# Mutating a Minibinder on a GIY-YIG Nuclease Surface

The surface covered here belongs to a GIY-YIG nuclease superfamily protein from Candidatus Lokiarchaeota. It is built from several pieces: the N-terminal loop (Met1, Pro2, Leu3), strand residues (Tyr5, Leu53, Phe56, Glu57, Thr58), the nearby Leu60, and two helical stretches, one around Leu29 and Met30 and the other around Phe87 and Met91. Much of it is nonpolar, with charged residues such as Asp28 and Glu34 toward one side.

Target sequence: MPLYYVYILKCENIKNGNVSLYTGSTQDLMKRFEQHRKGVGGAKYTRGKKLELVYFETHLTRSDVMKREYEIKSYTSSKKWEIVDEFQKKMEDSKSK

The binder is an 83-residue helical minibinder. Its helices 2 and 3 lie against this surface, while helix 1 makes no listed contact.

Starting design: MKKKELLEKALDVAKSFSGEGEQIIKIFLIRVLKTAFKLPKEKRKKIAKEVKKFLEKYAEYNGLDKEKVRRTVRRIRKILKSD

Predicted complex (target, then binder):
Amino acid sequence: MPLYYVYILKCENIKNGNVSLYTGSTQDLMKRFEQHRKGVGGAKYTRGKKLELVYFETHLTRSDVMKREYEIKSYTSSKKWEIVDEFQKKMEDSKSK
Amino acid sequence: MKKKELLEKALDVAKSFSGEGEQIIKIFLIRVLKTAFKLPKEKRKKIAKEVKKFLEKYAEYNGLDKEKVRRTVRRIRKILKSD
């Protein structure tokens, strides 16, 4: 039974420090992240940038993950950062629990 | 053991990944385990394979302690098959 992941990468242009967010989906999160790091598998937008996995969700069906990916891609940059920050805050809070 | 207690036990395993470089494992386990316990037992047991796949690949790519990963996979599988 495969799991489906929607994820957000923080992408930093090393030369000018500009930061952007990339949204994608996959059935194998670690394999896809490595593809992004290597610049393979059609990851043109993330090529040549410093990458960090800053958010992900799990879904049980391809339909659900595709709907969620579309929804996230339609968010403003501000909204995307909001969900990333809330996710990161939960990570930081879990260190004390 | 109640389903809620099993989930809490599984989340405690996830929280053992608290060092630098381990945060992705913790988050992965928390997310996947919460999803798993929304499923019937038969489907919940199948998620153990996905946990194994993720953790083994993550350890390989990042040079992490393979024995800790193997122990974690065994503990999670046992919990997911319980009740």

All structures and binding effects described here are computed estimates, and none has been tested by experiment. Each trial mutates the parent, meaning the best-ranked design so far, and a mutant becomes the new parent only if it is predicted to bind better.

## 1. Glutamate 20 to arginine

This mutation reverses a charge in the loop before helix 2. Predicted binding is unchanged, and the parent stays. Neither Glu20 nor Arg20 makes a steady contact with the target, which probably explains why even a charge reversal matters so little.

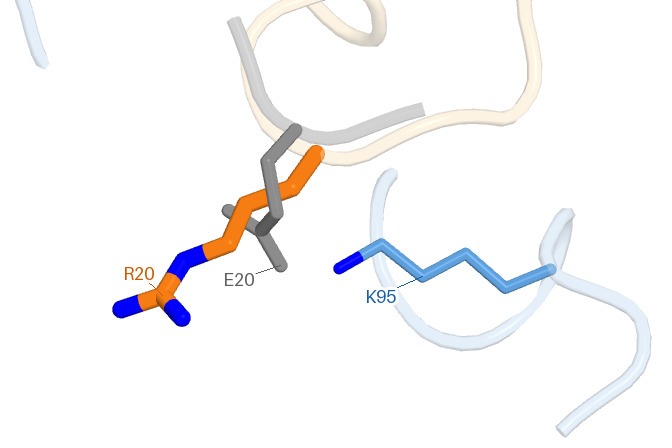
Glutamate 20 to arginine, with the old side chain in gray, the new one in orange and the target's Lys95 in blue. In every panel, a dashed line is a polar contact in that particular model; the text goes by what most predictions agree on, which may be fewer bonds.

## 2. Arginine 31 to glutamine

Residue 31 sits mid-helix 2, facing the target's strand. The mutation brings a predicted gain, and the glutamine design becomes the parent. Arg31 lies against the target's Phe56 and Phe87. Gln31 gives up Phe87 but keeps Phe56, and its side chain hydrogen-bonds to the backbone of Phe56 and Thr58 and also to Thr58 itself. Nearby, Ile24 exchanges Leu53 for Phe56 and Met91, and Val32 reaches Thr58. A likely reason is that a neutral amide can form these bonds without burying a full charge.

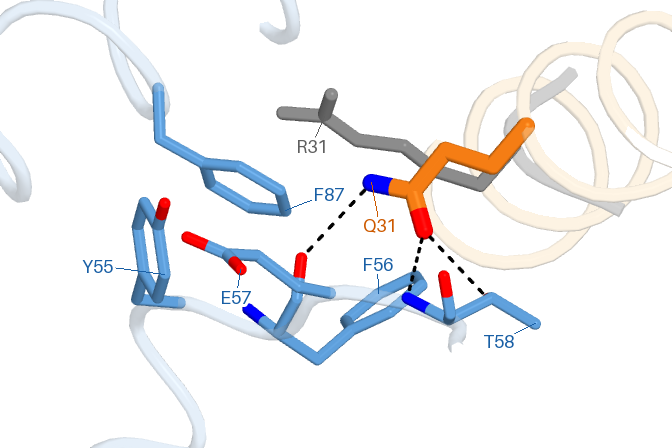
Arginine 31 to glutamine, beside the target's Tyr55, Phe56, Glu57, Thr58 and Phe87.

## 3. Glutamine 31 to alanine

The same position now receives a small, nonpolar side chain. The result is a large predicted loss, so glutamine stays. Ala31 has only a faint contact with the target's Thr58, and all the side-chain hydrogen bonds are gone. Elsewhere Ile47 gains Leu3, while Glu50 loses Met1 and Phe54 loses Tyr5. The missing polar group is the plainest candidate for the drop.

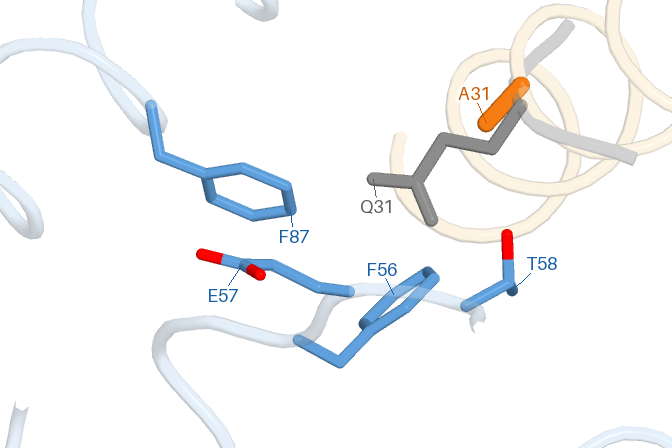
Glutamine 31 to alanine, beside the target's Phe56, Glu57, Thr58 and Phe87.

## 4. Phenylalanine 54 to tryptophan

Phe54, on helix 3, nestles among the target's Tyr5, Leu29 and Met30. With tryptophan there, predicted binding is reduced, and the parent is kept. Trp54 holds on to Tyr5 but loses Leu29 and Met30. Two neighbors also let go: Lys57 of Met30, and Tyr61 of Glu34. The larger ring system, though still aromatic, seems too bulky for this spot.

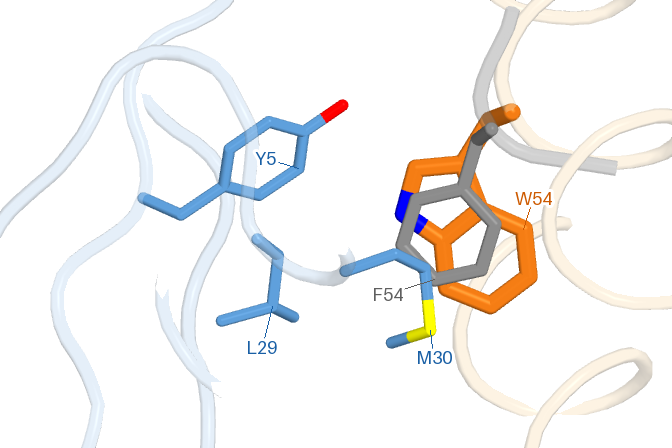
Phenylalanine 54 to tryptophan, beside the target's Tyr5, Leu29 and Met30.

## 5. Glutamate 50 to aspartate

This mutation on helix 3 keeps the negative charge and shortens the side chain by one carbon. It gives a predicted loss, and Glu50 remains. Glu50 touches the target's Met1, Pro2 and Leu3. Asp50 drops Met1 yet gains a hydrogen bond to the backbone of Leu3, and Ile47 now meets Leu3 too. Shorter reach may be the cost, but the contacts alone do not settle it.

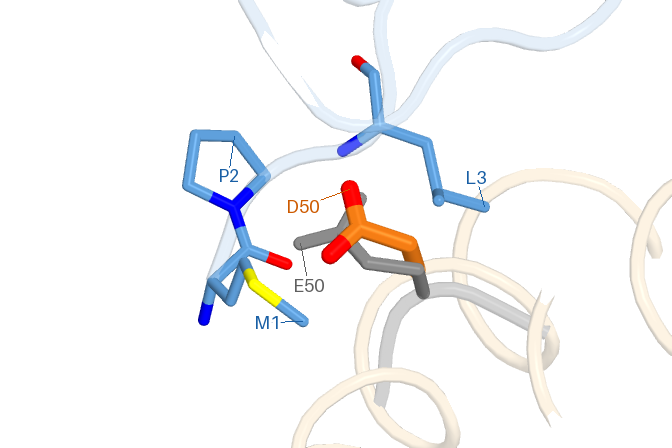
Glutamate 50 to aspartate, beside the target's Met1, Pro2 and Leu3.

## 6. Tyrosine 61 to arginine

Tyr61, further along helix 3, rests against the target's Met30 and Glu34. Replacing it with arginine leaves predicted binding reduced, and the parent is unchanged. Arg61 loses both contacts and ends up near the target's Arg37. Repulsion between the two positive charges, on top of the lost packing, is a reasonable explanation.

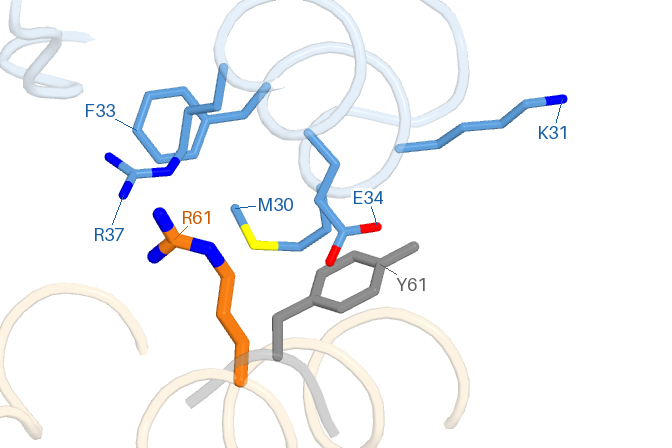
Tyrosine 61 to arginine, beside the target's Met30, Lys31, Phe33, Glu34 and Arg37.

## 7. Phenylalanine 54 to alanine

Position 54 is tried again, this time with a small side chain. There is a large predicted loss, and phenylalanine stays. Ala54 only grazes the target's Tyr5 and Met30 and no longer meets Leu29. Lys57 loses its packing against Asp28, while Ile47 picks up Leu3. The simplest inference is that too little nonpolar bulk remains.

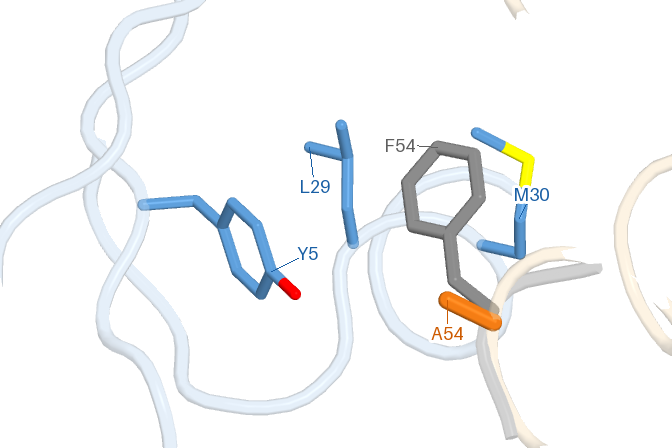
Phenylalanine 54 to alanine, beside the target's Tyr5, Leu29 and Met30.

## 8. Glutamine 23 to glycine, with threonine 35 to aspartate

These two mutations fall toward opposite ends of helix 2. Together they give a predicted gain, and the double mutant becomes the parent. Gln23 lies against the target's Met91 and Lys95, and Gly23 keeps only a trace of Met91. Residue 35 stays against Leu60 as either threonine or aspartate, and Leu39 gains Met1. These contacts do not explain the improvement, and the pair gives no way to divide the credit.

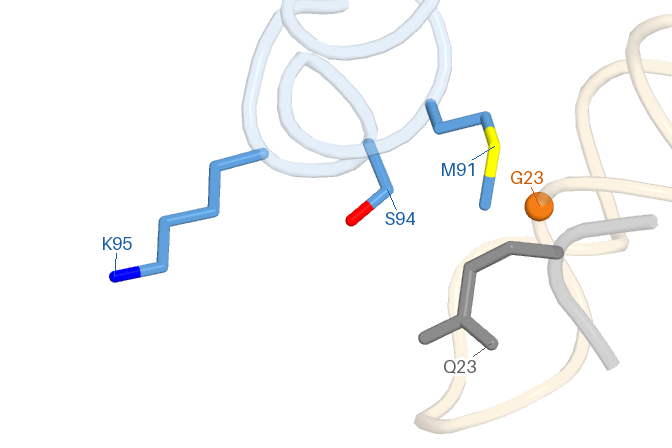
Glutamine 23 to glycine, beside the target's Met91, Ser94 and Lys95.

## 9. Lysine 15 to glutamate

Lys15 belongs to helix 1, away from the main contact surface. Predicted binding is unchanged by the mutation, and the parent stays. Lysine makes no steady contact, and Glu15 comes only marginally near the target's Lys97. The charges are opposite, but the approach is probably too slight to count.

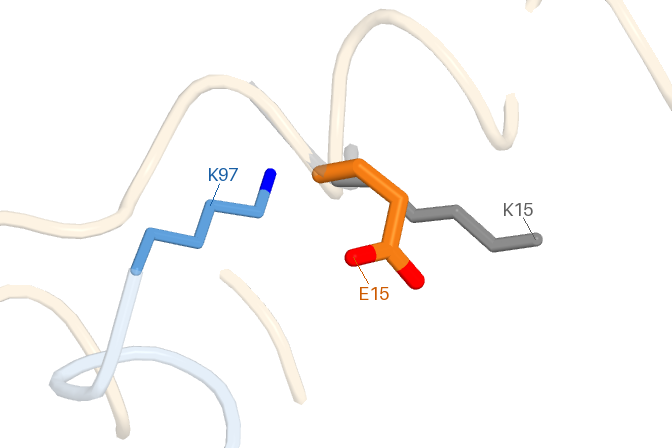
Lysine 15 to glutamate, beside the target's Lys97.

## 10. Phenylalanine 28 to aspartate

Phe28, on helix 2, contacts the target's Leu3, Tyr5, Phe56 and Thr58. Aspartate in its place causes a large predicted loss, so Phe28 is retained. The model does not place the mutant reliably, so its new contacts cannot be read. A small charged group is likely a poor substitute for an aromatic ring in such largely nonpolar surroundings.

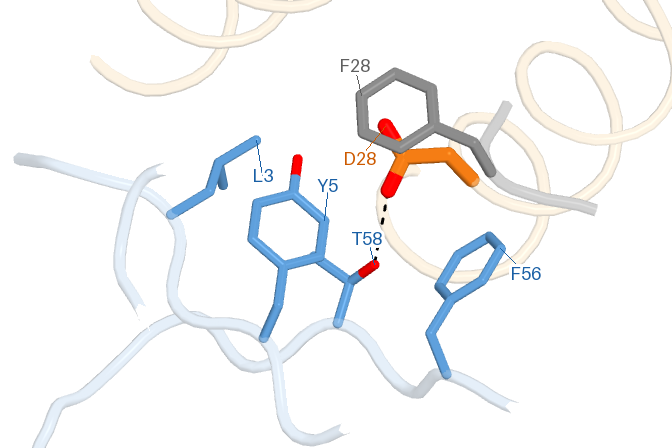
Phenylalanine 28 to aspartate, beside the target's Leu3, Tyr5, Phe56 and Thr58.

## 11. Isoleucine 47 to arginine, with lysine 57 to tyrosine

Both mutations are on helix 3. The pair produces a large predicted loss, and the parent stands. Ile47 makes only light contact with the target's Met1, Leu3 and Leu60, whereas Arg47 hydrogen-bonds to the backbone of Met1 and packs against Leu3. Lys57 forms a salt bridge with Asp28 and touches Met30; Tyr57 meets Met30 and Lys31 without the salt bridge. Tyr61 gains a hydrogen bond to Arg37, but Phe28 and Val32 lose Thr58, and Lys46 loses Met1. The missing charge pair may contribute, though the two mutations cannot be separated.

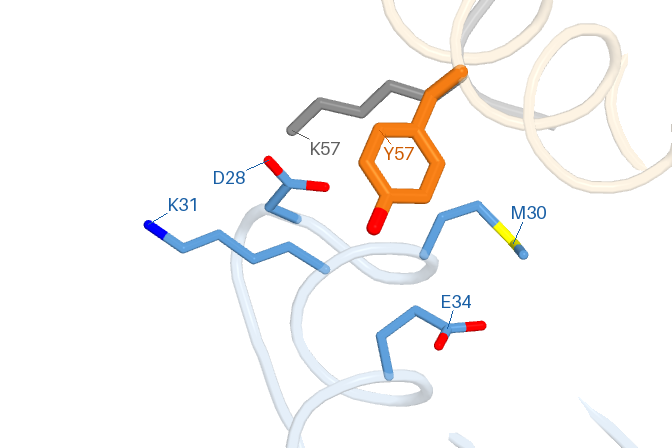
Lysine 57 to tyrosine, beside the target's Asp28, Met30, Lys31 and Glu34.

## 12. Valine 32 to glutamate, with glutamate 50 to aspartate

Val32 on helix 2 meets the target's Leu3 and Thr58; Glu50 on helix 3 meets Pro2 and Leu3. Mutating both gives a large predicted loss, and neither change is kept. The mutant's placement is too uncertain to read contacts from. Aspartate 50 alone costs less in trial 5, on an earlier parent, which hints that a charge at position 32 does harm but does not prove it.

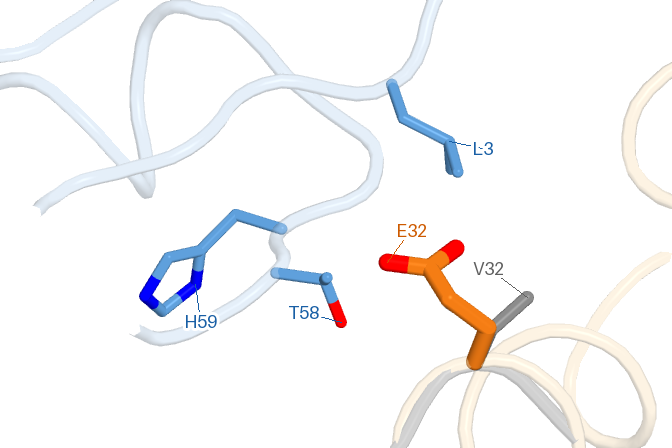
Valine 32 to glutamate, laid onto the earlier design's pose beside the target's Leu3, Thr58 and His59.

## 13. Phenylalanine 54 to lysine

Position 54 now receives a long, positively charged chain. Again there is a large predicted loss, and phenylalanine remains. No trustworthy position emerges for Lys54, so only the old contacts with the target's Tyr5, Leu29 and Met30 can be described. A charge probably sits badly among these mostly nonpolar neighbors.

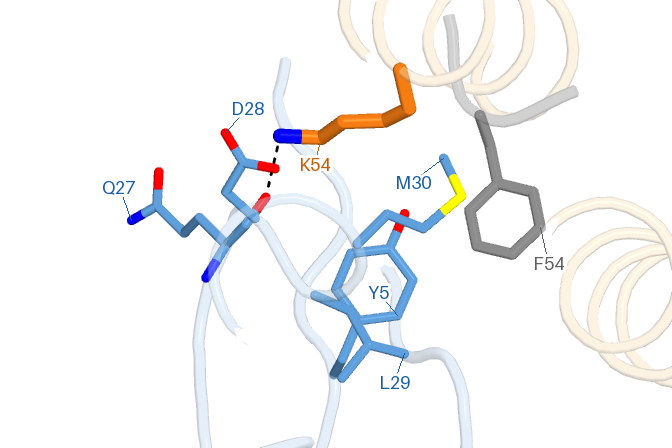
Phenylalanine 54 to lysine, beside the target's Tyr5, Gln27, Asp28, Leu29 and Met30.

## 14. Glutamine 31 to aspartate, with lysine 43 to arginine

One mutation is on helix 2, the other on helix 3. Predicted binding is reduced, and the parent is retained. Asp31 keeps its hydrogen bonds to Thr58 and that residue's backbone but loses the one to the backbone of Phe56. Arg43 hardly meets the target's Met1, which Lys43 packs against, and Leu39 and Lys46 lose Met1 as well. Losses at both sites fit the result, but their shares are unknown.

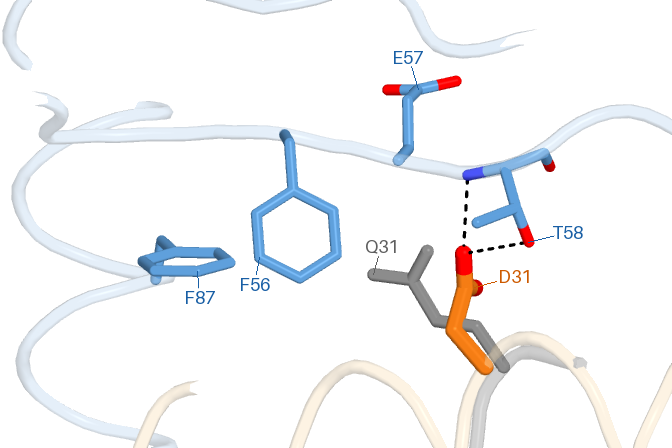
Glutamine 31 to aspartate, beside the target's Phe56, Glu57, Thr58 and Phe87.

## 15. Aspartate 35 to tyrosine

This mutation puts a large aromatic residue near the end of helix 2. Predicted binding is unchanged, so the parent keeps Asp35. Tyr35 still meets the target's Leu60, adds Thr58 and hydrogen-bonds to that residue's backbone. Ile24 gains Leu53, but Phe28 loses Thr58 and Leu39 loses Met1. Gains and losses may simply cancel.

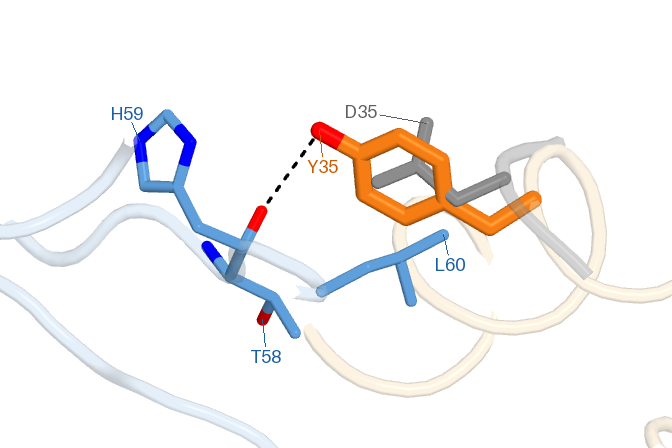
Aspartate 35 to tyrosine, beside the target's Thr58, His59 and Leu60.

## 16. Isoleucine 24 to methionine

Ile24, early in helix 2, sits against the target's Phe56, Phe87 and Met91. Methionine here yields a predicted gain, and this mutant is the new parent. Met24 keeps all three contacts and adds Leu53, while neighboring Ile27 loses Phe56. A longer, flexible nonpolar chain plausibly covers more of this greasy patch.

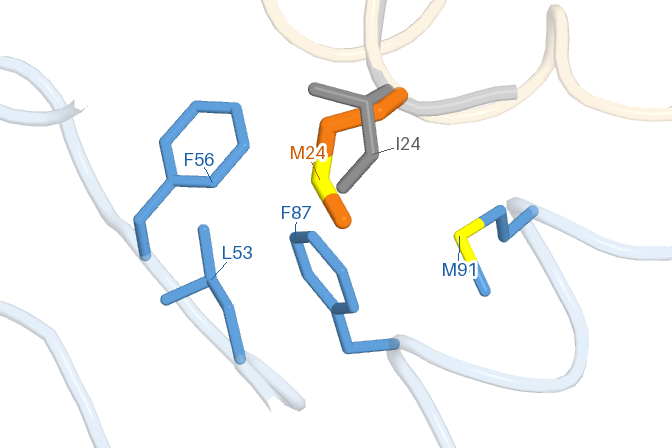
Isoleucine 24 to methionine, beside the target's Leu53, Phe56, Phe87 and Met91.

## 17. Phenylalanine 28 to aspartate, with lysine 34 to aspartate

Aspartate returns at position 28, joined by a second helix 2 mutation. There is a large predicted loss, and the parent holds. This time Asp28 can be placed: it hydrogen-bonds to the target's Tyr5 and Thr58 and touches Tyr5 and Phe56, but loses Leu3. Residue 34 has no steady contact before or after. Ile27 gains Phe56, whereas Met24 loses Phe87, Gln31 its bond to Thr58 itself, and Leu39 Met1. The new hydrogen bonds apparently do not repay the lost aromatic packing.

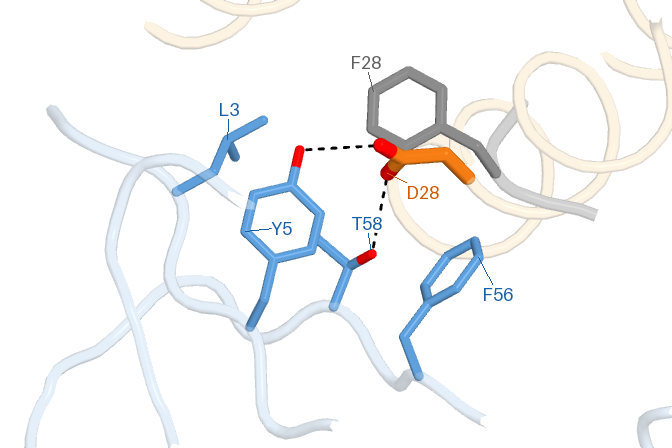
Phenylalanine 28 to aspartate, in the trial with lysine 34 to aspartate, beside the target's Leu3, Tyr5, Phe56 and Thr58.

## 18. Phenylalanine 28 to aspartate, with isoleucine 47 to leucine

Here the partner mutation is on helix 3. Predicted binding is greatly reduced, and the parent stays. Asp28 makes the same contacts as in trial 17. Leu47 packs more firmly than Ile47 against the target's Met1 and Leu60, Ile27 gains Phe56 and Phe54 gains Leu3. Against that, Met24 loses Phe87, and Gln31 loses its bonds to Thr58 itself and to the backbone of Phe56. Aspartate 28 is the likelier culprit, given its large loss alone in trial 10.

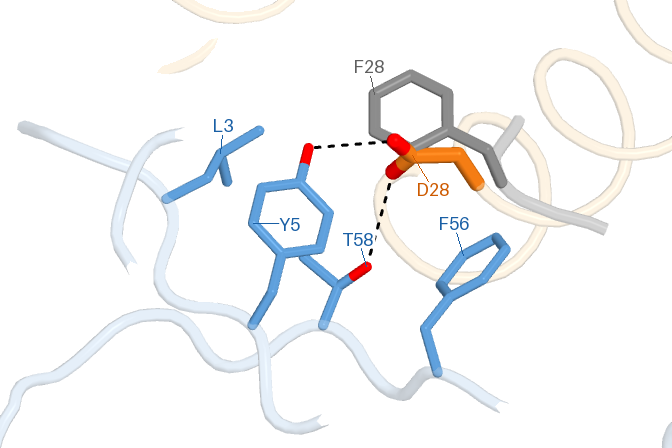
Phenylalanine 28 to aspartate, in the trial with isoleucine 47 to leucine, beside the target's Leu3, Tyr5, Phe56 and Thr58.

## 19. Phenylalanine 28 to alanine, with lysine 46 to glutamate

Position 28 loses its ring without gaining a charge, while Lys46 on helix 3 reverses its charge. The pair gives a predicted loss, and the parent is kept. Ala28 retains only the target's Phe56. Glu46 replaces packing against Met1 with a hydrogen bond to its backbone, and Lys43 gains Met1, but Gln31 loses the backbone of Phe56. Lost bulk at 28 is a plausible cause, though the pair leaves it unproven.

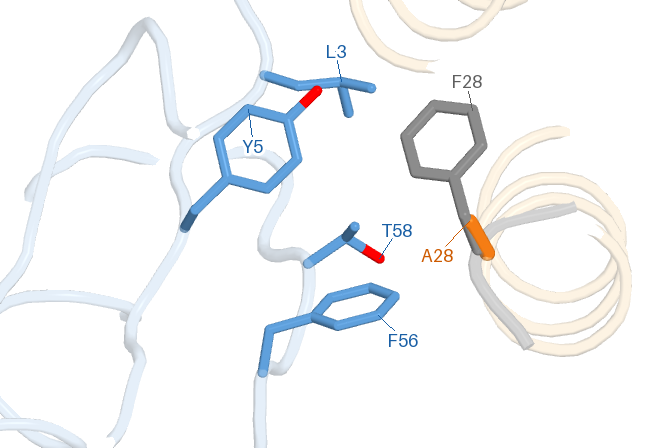
Phenylalanine 28 to alanine, beside the target's Leu3, Tyr5, Phe56 and Thr58.

## The final design

The best design overall is the parent from trial 16, carrying glycine 23, methionine 24, glutamine 31 and aspartate 35. It shows a large predicted gain over the start, with a confidently modeled interface.

Final sequence: MKKKELLEKALDVAKSFSGEGEGMIKIFLIQVLKDAFKLPKEKRKKIAKEVKKFLEKYAEYNGLDKEKVRRTVRRIRKILKSD

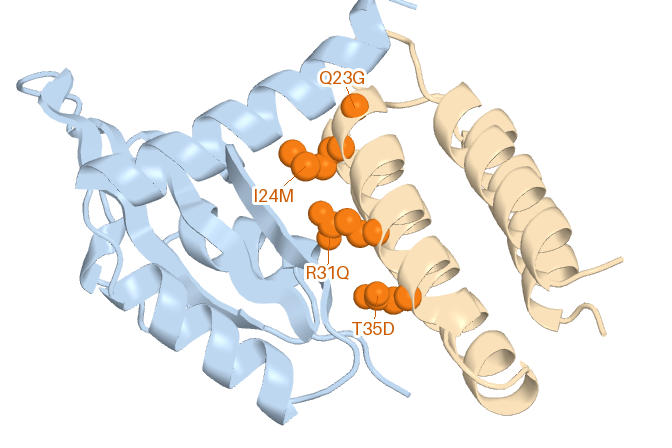
The whole final complex, with the target in pale blue, the binder in pale orange and the side chains that differ from the start as orange spheres.

## What this target wants from a binder

The predictions favor nonpolar side chains on helix 2 where it crosses the strand. Position 28 wants phenylalanine: aspartate fails badly alone and in pairs, and alanine does worse in its one paired trial. Position 24 favors methionine over isoleucine. Position 32 probably wants to stay nonpolar, though its only test is a double mutation.

Position 31 calls for a neutral side chain that can hydrogen-bond to the target's Phe56 and Thr58. Glutamine outranks arginine and alanine, and also aspartate, though that comparison includes a second mutation.

On helix 3, position 54 needs phenylalanine's particular size and nonpolar character; tryptophan, alanine and lysine all rank lower. Glutamate is preferred to aspartate at 50, and tyrosine to arginine at 61, where the target's Arg37 is close. Keeping Lys57 opposite Asp28 looks sensible but is not tested in isolation.

Positions 15 and 20 tolerate charge reversal, and position 35 accepts aspartate or tyrosine equally. Glycine 23 is favored only in combination with aspartate 35. Above all, the predictions advise against placing charges among the target's nonpolar residues, or trimming the aromatic side chains that cover them.